# Trying replacements in a minibinder against a DUF4437 domain-containing protein

The target was a DUF4437 domain-containing protein.

Target sequence: MASRSQDLTPLASKESMTKTGVKITYLWGSLEEGEFRGALLKFPPGVSAALSSKANTLHAVLIKGKIAYQTQSSLKALKPGSYFGSNGLHAHQLSFNDDDESFIYVRSDGEFDIILNPKP

Starting binder: LPVDALLVFTDDDDDNRFRLSLLVGFGPRLVRVDIRVPKDDDDDDDEEKILRKMVRIARRLIRRFAKENGYGPEVLEQMLEQMEKVVEIIESD

Modelled complex:
């Protein structure tokens, strides 16, 4: 317990790229299954992406930029502060504005994957 | 249980106010606290000044949250540093 305060941020200094153009900065946490981690995702403008998750808990918050979230029936515009998330298997479909980079924060207890496609 | 904090703010459609959202995560939960911040006379011209004001408010909210939940100074400093790190990352782009 006494030495465990550092366990909250074991990955704070790690950056990586998952696909061409998306930067993931792991801010804190653990990549072990069932453990929580927080990551900041930087998306290029003008793309569409699927954020796929099998995590028991995934929370996502738009921090900066304009994106659209595809529901079954509509395309919902999100603004900074907007939330989306899932419990268990889910794919979140996103479209990113053409002008600027966008930042999404993800808090999750499992791996997630990002697949980018150019907008049609 | 891991604890983190995140700042988001926007110029709200309501006149003369910003909307500040503080996102606090603890374990599997994420809580959002929304407040409306009145604009000062000088806020309309200086984005860096506005950002510094929002960070100051966020720091006070984080300190209050930590006190109410019994977090010690080490956890508090990690929450503050992480919130400010995200601000730095976003603003450096």
């Amino acid at each position: 317990m006494a030495s465990r305060s550092q366990d909250l941020t074991p990955l704070a200094s790690k950056e990586s790229m998952t696909k061409t153009g998306v930067k993931i900065t792991y801010l804190w946490g653990s990549l072990e299954e069932g453990e929580f981690r927080g990551a900041l995702l930087k998306f290029p403008p003008g793309v569409s992406a699927a954020l796929s998750s099998k995590a028991n808990t995934l929370h996502a918050v738009l921090i900066k930029g304009k994106i659209a979230y595809q529901t079954q029936s509509s395309l919902k515009a999100l603004k900074p502060g907007s939330y989306f998330g899932s419990n268990g298997l889910h794919a979140h479909q996103l479209s990113f504005n053409d002008d600027d980079e966008s930042f999404i924060y993800v808090r999750s207890d499992g791996e997630f994957d990002i697949i980018l496609n150019p907008k049609p | 249980l891991p604890v983190d904090a995140l700042l988001v703010f926007t110029d709200d459609d309501d006149d003369n106010r910003f909307r500040l959202s503080l996102l606090v995560g603890f374990g599997p939960r994420l809580v959002r606290v929304d407040i409306r911040v009145p604009k000062d006379d000088d806020d309309d011209d200086d984005e860096e000044k506005i950002l510094r004001k929002m960070v100051r408010i966020a720091r006070r909210l984080i300190r209050r949250f930590a006190k109410e939940n019994g977090y010690g100074p080490e956890v508090l400093e990690q929450m503050l540093e992480q919130m400010e790190k995200v601000v730095e990352i976003i603003e450096s782009d």

Every structure and effect on binding described here was computed rather than measured.

## Trial 1: G to K at position 27, Q to T at 78, V to F at 86

In the starting binder, G27 made a backbone hydrogen bond to target R107, Q78 grazed target Q6 and L8, and V86 rested against target L27 and L40. Replacing all three gave a much poorer predicted binder.

K27 met target F36 but lost the R107 bond, T78 made no lasting contact, and F86 lay against target L40 and I63. No single replacement could be blamed.

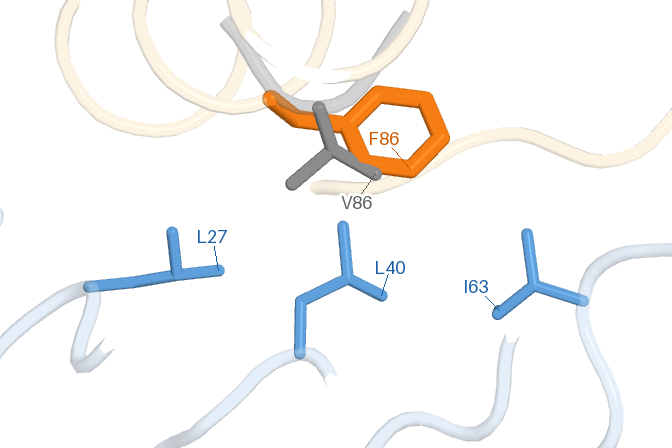
V to F at position 86, with the old side chain gray, the new one orange, and target L27, L40 and I63 blue. In every panel, a dashed line is a polar contact in that particular model; the text follows the consensus of the predictions, so the two can differ.

## Trial 2: G to A at position 27, Q to K at 78

The same loop glycine and lightly touching glutamine were replaced, and the predicted binder was poorer. A27 touched target R107 without the hydrogen bond, K78 found no steady partner, and binder P28 lost its backbone bond to target H59. The loop may need glycine's flexibility to place its backbone.

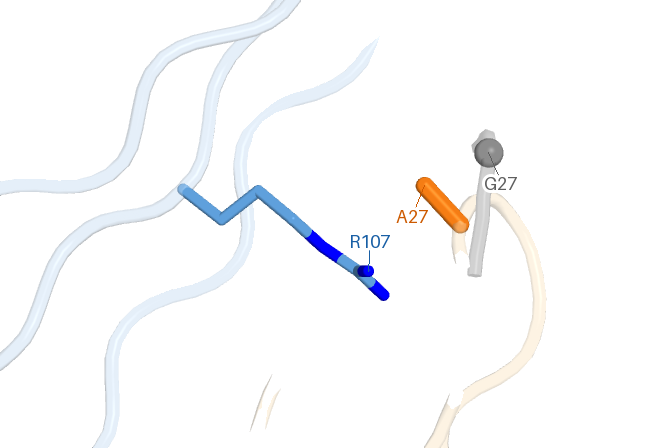
G to A at position 27, beside target R107.

## Trial 3: D to E at position 4

Binder D4 touched target W28, hydrogen-bonded to Y105 and formed a salt bridge with R107. Glutamate made a better predicted binder, which became the current lead.

E4 kept those interactions and also nestled against target Y105 and R107. Its extra carbon probably added packing while preserving the charge pair.

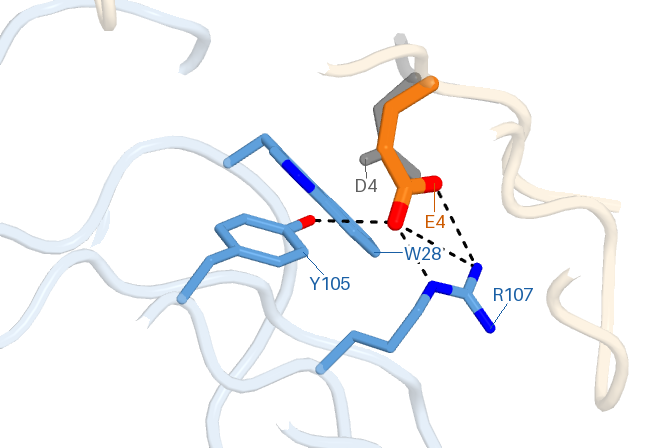
D to E at position 4, among target W28, Y105 and R107.

## Trial 4: P to S at position 28, D to T at 34, Q to R at 78

In the current lead, P28 brushed target F36, T57, H59 and R107, while D34 and Q78 had no steady target contact. This variant was a poorer predicted binder.

S28 brushed only target R107, T34 stayed uninvolved, and R78 grazed target L8 and P10. Losing proline's rigidity may have loosened the loop.

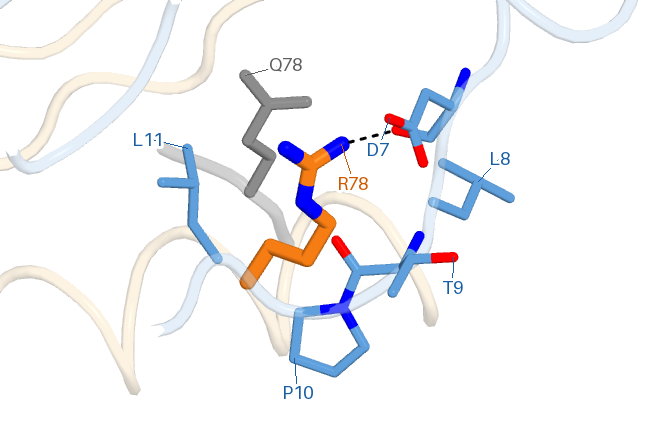
Q to R at position 78, near target L8 and P10.

## Trial 5: L to V at position 6, P to N at 28

L6, on the binder's first strand, leaned on target Y105, while P28 made only glancing contacts. The pair of replacements produced a far poorer predicted binder.

V6 touched target I63 and Y105, but N28 had no steady partner, and binder L30 lost target H59. That loss also accompanied the previous proline replacement, hinting at a disturbed loop.

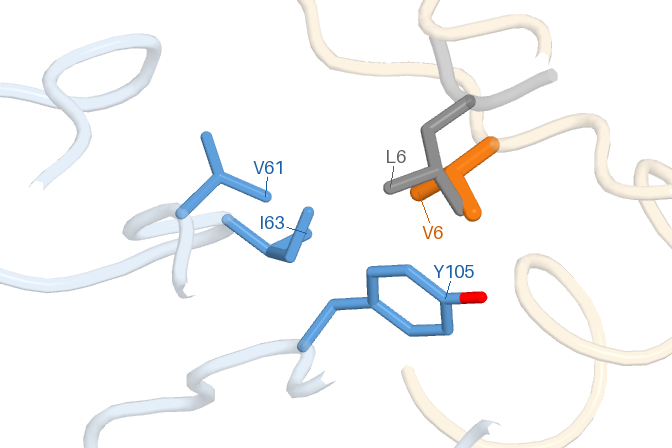
L to V at position 6, with target V61, I63 and Y105.

## Trial 6: T to R at position 10, L to W at 23

Binder T10 sat against target P80, and L23, on the second strand, against target V61. The result was a better predicted binder, and both replacements joined E4 in the current lead.

R10 hydrogen-bonded to the backbone of target P80 and lay along K79 despite their like charges. W23 covered target Y83 as well as V61. The new bond, the broad aromatic ring or both could have helped.

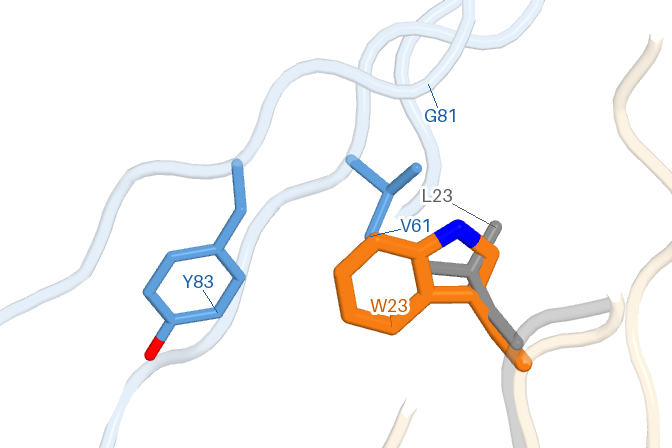
L to W at position 23, with target V61, G81 and Y83.

## Trial 7: E to K at position 4

Binder E4 touched target W28, bonded to Y105 and paired with R107. Reversing its charge made the design a much poorer predicted binder, with no reliable placement on the target. Lysine probably turned attraction to target R107 into repulsion.

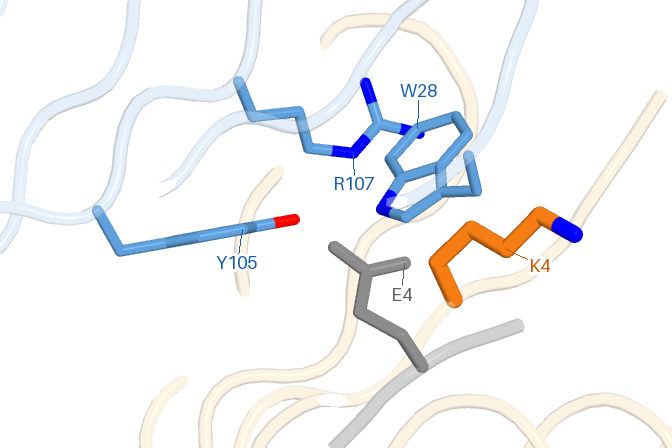
E to K at position 4, with target W28, Y105 and R107.

## Trial 8: L to D at position 6

Binder L6 now lay across target V61, I63 and Y105. With aspartate there, the predicted binder was far poorer.

D6 touched and hydrogen-bonded to target Y105 but left V61 and I63. One bond likely could not repay the lost packing and the cost of placing a charge on a greasy surface.

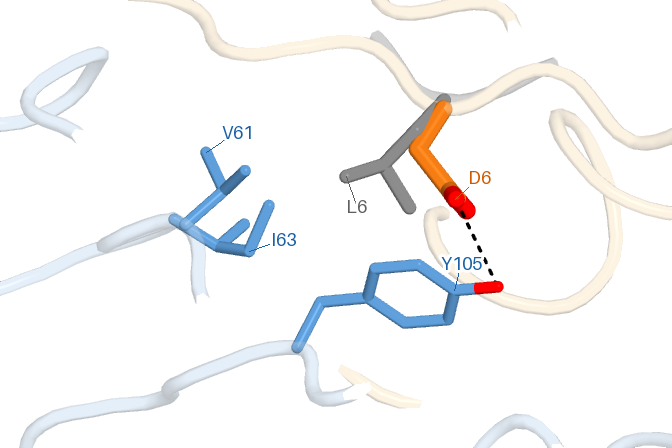
L to D at position 6, with target V61, I63 and Y105.

## Trial 9: E to L at position 4, G to Q at 27, V to F at 86

Binder E4 and G27 both bonded to target R107, and V86 touched target L27 and L40. A much poorer predicted binder emerged, docked in a different way.

L4 spread over target H59, V61, Y83, Y105 and R107, Q27 bonded to target Y83, and F86 met target L27, I63 and Y105. Losing both polar links to R107 may have let the binder shift.

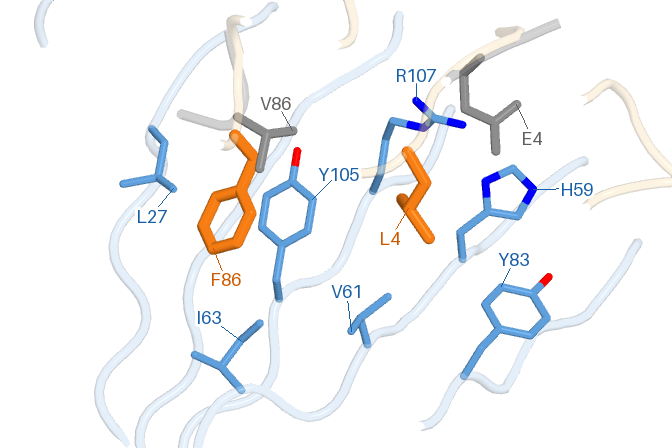
E to L at position 4 and V to F at 86, with the old binder overlaid on the new pose near target L27, I63, Y105 and R107.

## Trial 10: L to E at position 7, R to K at 10

Binder L7 only skimmed target I63, while R10 engaged target K79 and P80. The variant was a far poorer predicted binder and could not be docked with confidence. Adding a charge to the strand or losing arginine's reach might explain this, but the two were not separated.

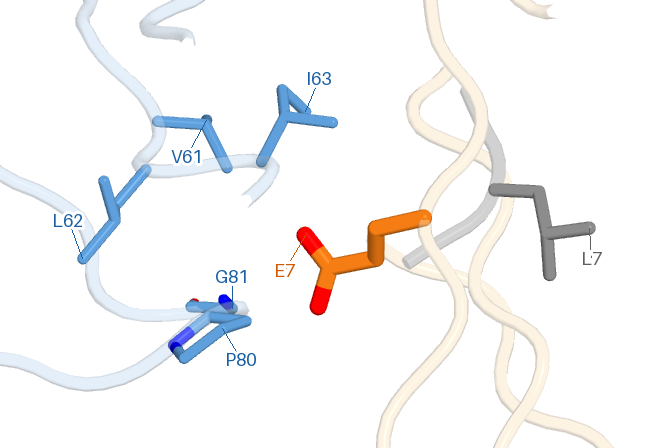
L to E at position 7, near target V61, I63 and P80.

## Trial 11: L to M at position 30, R to Q at 32

On the binder's third strand, L30 touched target H59 and R32 grazed target G81. The predicted binder was about as good as before, so the current lead stayed.

M30 reached target H59, V61, Y105 and R107, and Q32 still grazed G81. Wider contact brought no evident benefit.

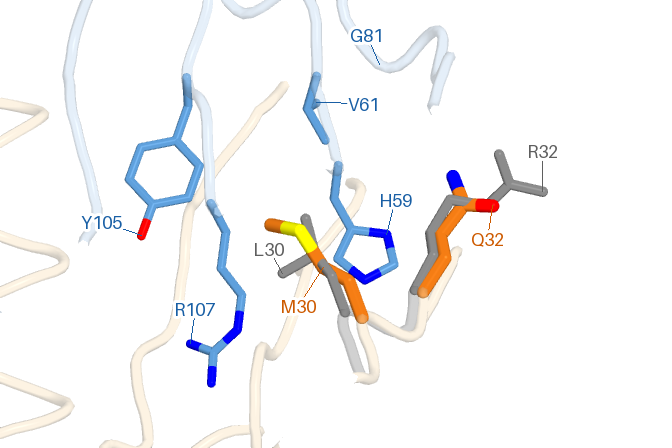
L to M at position 30 and R to Q at 32, with target H59, V61, G81, Y105 and R107.

## Trial 12: P to A at position 2, E to D at 4, W to F at 23

Binder P2 rested on target W28, E4 engaged target W28, Y105 and R107, and W23 covered target V61 and Y83. Together the replacements gave a better predicted binder, and all were carried forward.

A2 touched target W28 and F36 and made a backbone bond to R107. D4 kept the hydrogen bond and salt bridge, and F23 met target V61 and G81. Since glutamate had earlier beaten aspartate, the gain may have come from the other replacements or from the combination.

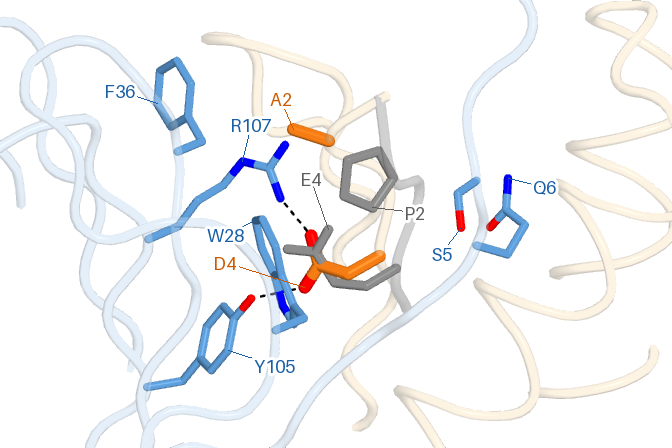
E to D at position 4 and P to A at 2, with target W28, F36, Y105 and R107.

## Trial 13: L to E at position 6, F to E at 26, I to R at 90

Binder L6 covered target V61, I63 and Y105, F26 brushed target R107, and I90 lay against target I63 and F103. Making all three charged left a much poorer predicted binder with no trustworthy pose. Charges at positions 6 and 90 probably suited the target's hydrophobic face badly.

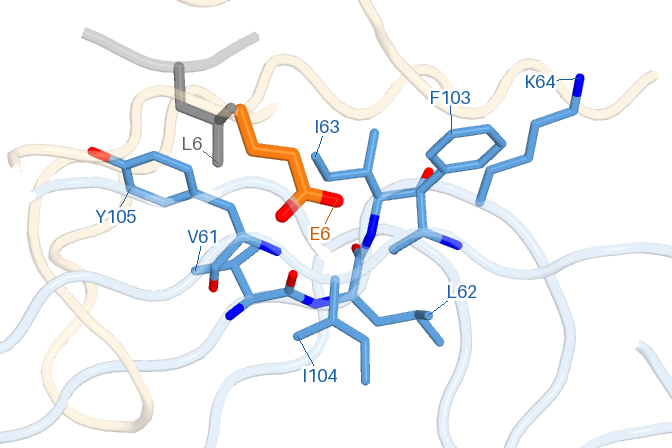
L to E at position 6, overlaid on the earlier design's pose, with target V61, I63, F103 and Y105.

## Trial 14: F to V at position 23

Binder F23 spanned target V61 and G81. Valine alone made the predicted binder far poorer.

V23 kept only target V61, and binder R10 lost its hold on target K79 and P80. A large side chain here seemed to support the neighboring contacts too.

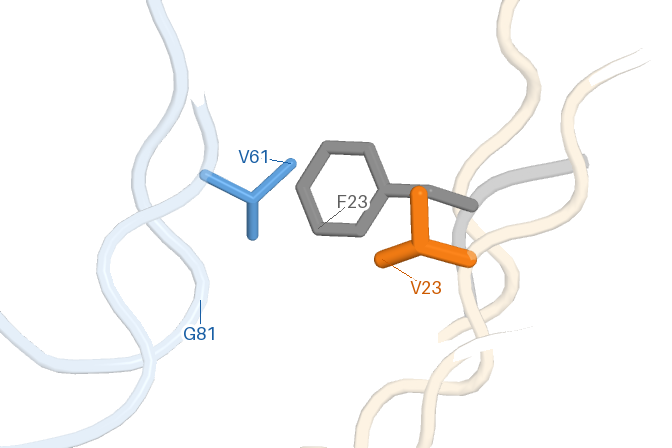
F to V at position 23, beside target V61 and G81.

## Trial 15: L to G at position 30

Binder L30 pressed against target H59 and Y83. Removing its side chain yielded a much poorer predicted binder.

G30 made no lasting contact, and binder P28 lost its bond to target H59. Glycine likely left a gap and may have loosened the strand.

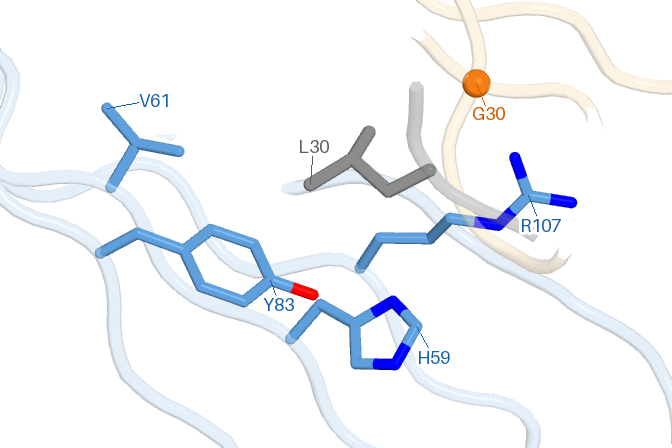
L to G at position 30, with target H59, V61, Y83 and R107.

## Trial 16: V to I at position 8, P to T at 28, Q to S at 78

Binder V8 touched target I63, P80 and G81, P28 engaged target F36 and H59, and Q78 met target L8. This combination was a poorer predicted binder.

I8 added target V61, T28 kept proline's contacts, and S78 lost target L8. Binder R10 also lost its packing with target K79 and its bond to P80. These losses may have outweighed the gain.

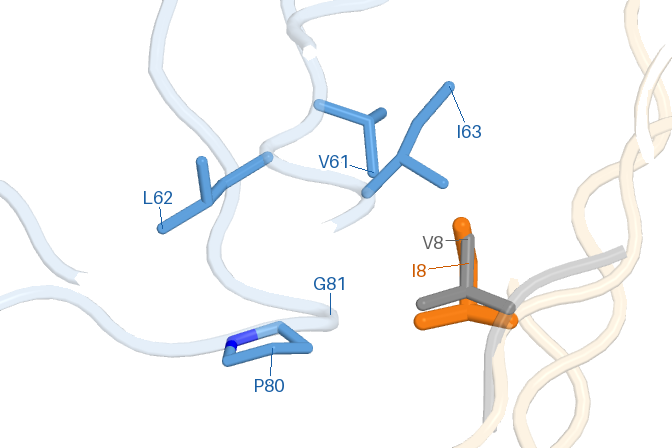
V to I at position 8, with target V61, I63, P80 and G81.

## Trial 17: L to E at position 1, F to Q at 26

Binder L1 and F26 lightly touched target R4 and R107, respectively. The predicted binder was neither clearly better nor poorer, and the replacements were not kept.

E1 had no steady partner, while Q26 still skimmed target R107. Both positions were probably peripheral enough to accept polar residues.

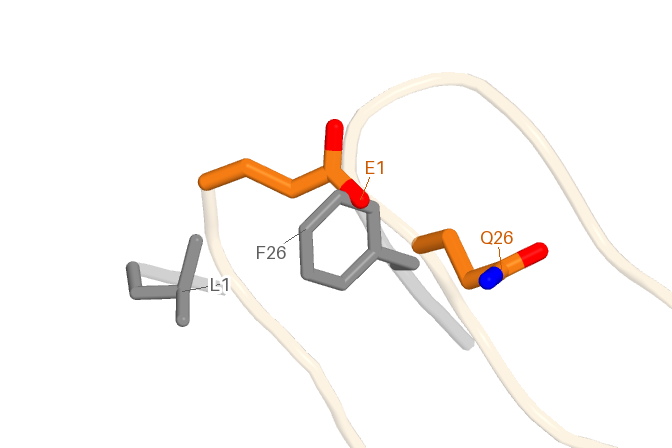
L to E at position 1 and F to Q at 26, with the old binder overlaid on the new pose and no target residue near enough to draw.

## The final design and what the predictions favored

The design from trial 12 was the best overall, a far better predicted binder than the start. It carried P to A at position 2, T to R at 10 and L to F at 23.

Final binder: LAVDALLVFRDDDDDNRFRLSLFVGFGPRLVRVDIRVPKDDDDDDDEEKILRKMVRIARRLIRRFAKENGYGPEVLEQMLEQMEKVVEIIESD

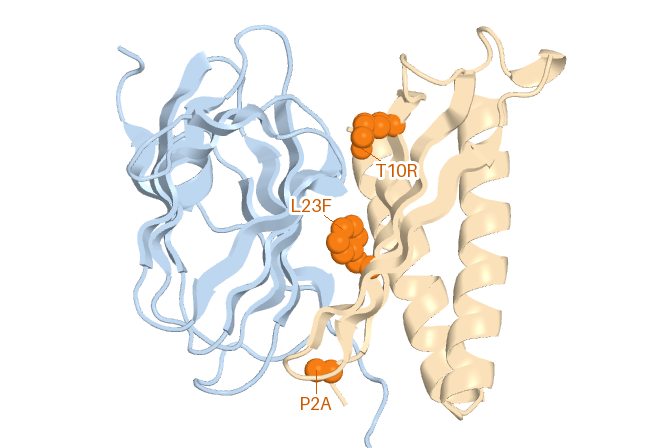
The final complex, with the target pale blue, the binder pale orange and side chains that differ from the start as orange spheres.

The predictions favored hydrophobic cover for the target's strands around V61, I63, Y83 and Y105. On the binder, that meant leucine at position 6, an aromatic ring at 23, and leucine or methionine at 30, with V8, I89 and I90 extending the modelled packing. They also favored an acid at position 4 to pair with target R107. Binder A2 and R10 added hydrogen bonds, and keeping G27 and P28 looked preferable, although none of these four was tested alone.

The predictions argued against a positive charge at position 4, an acid at 6, and small side chains at 23 or 30.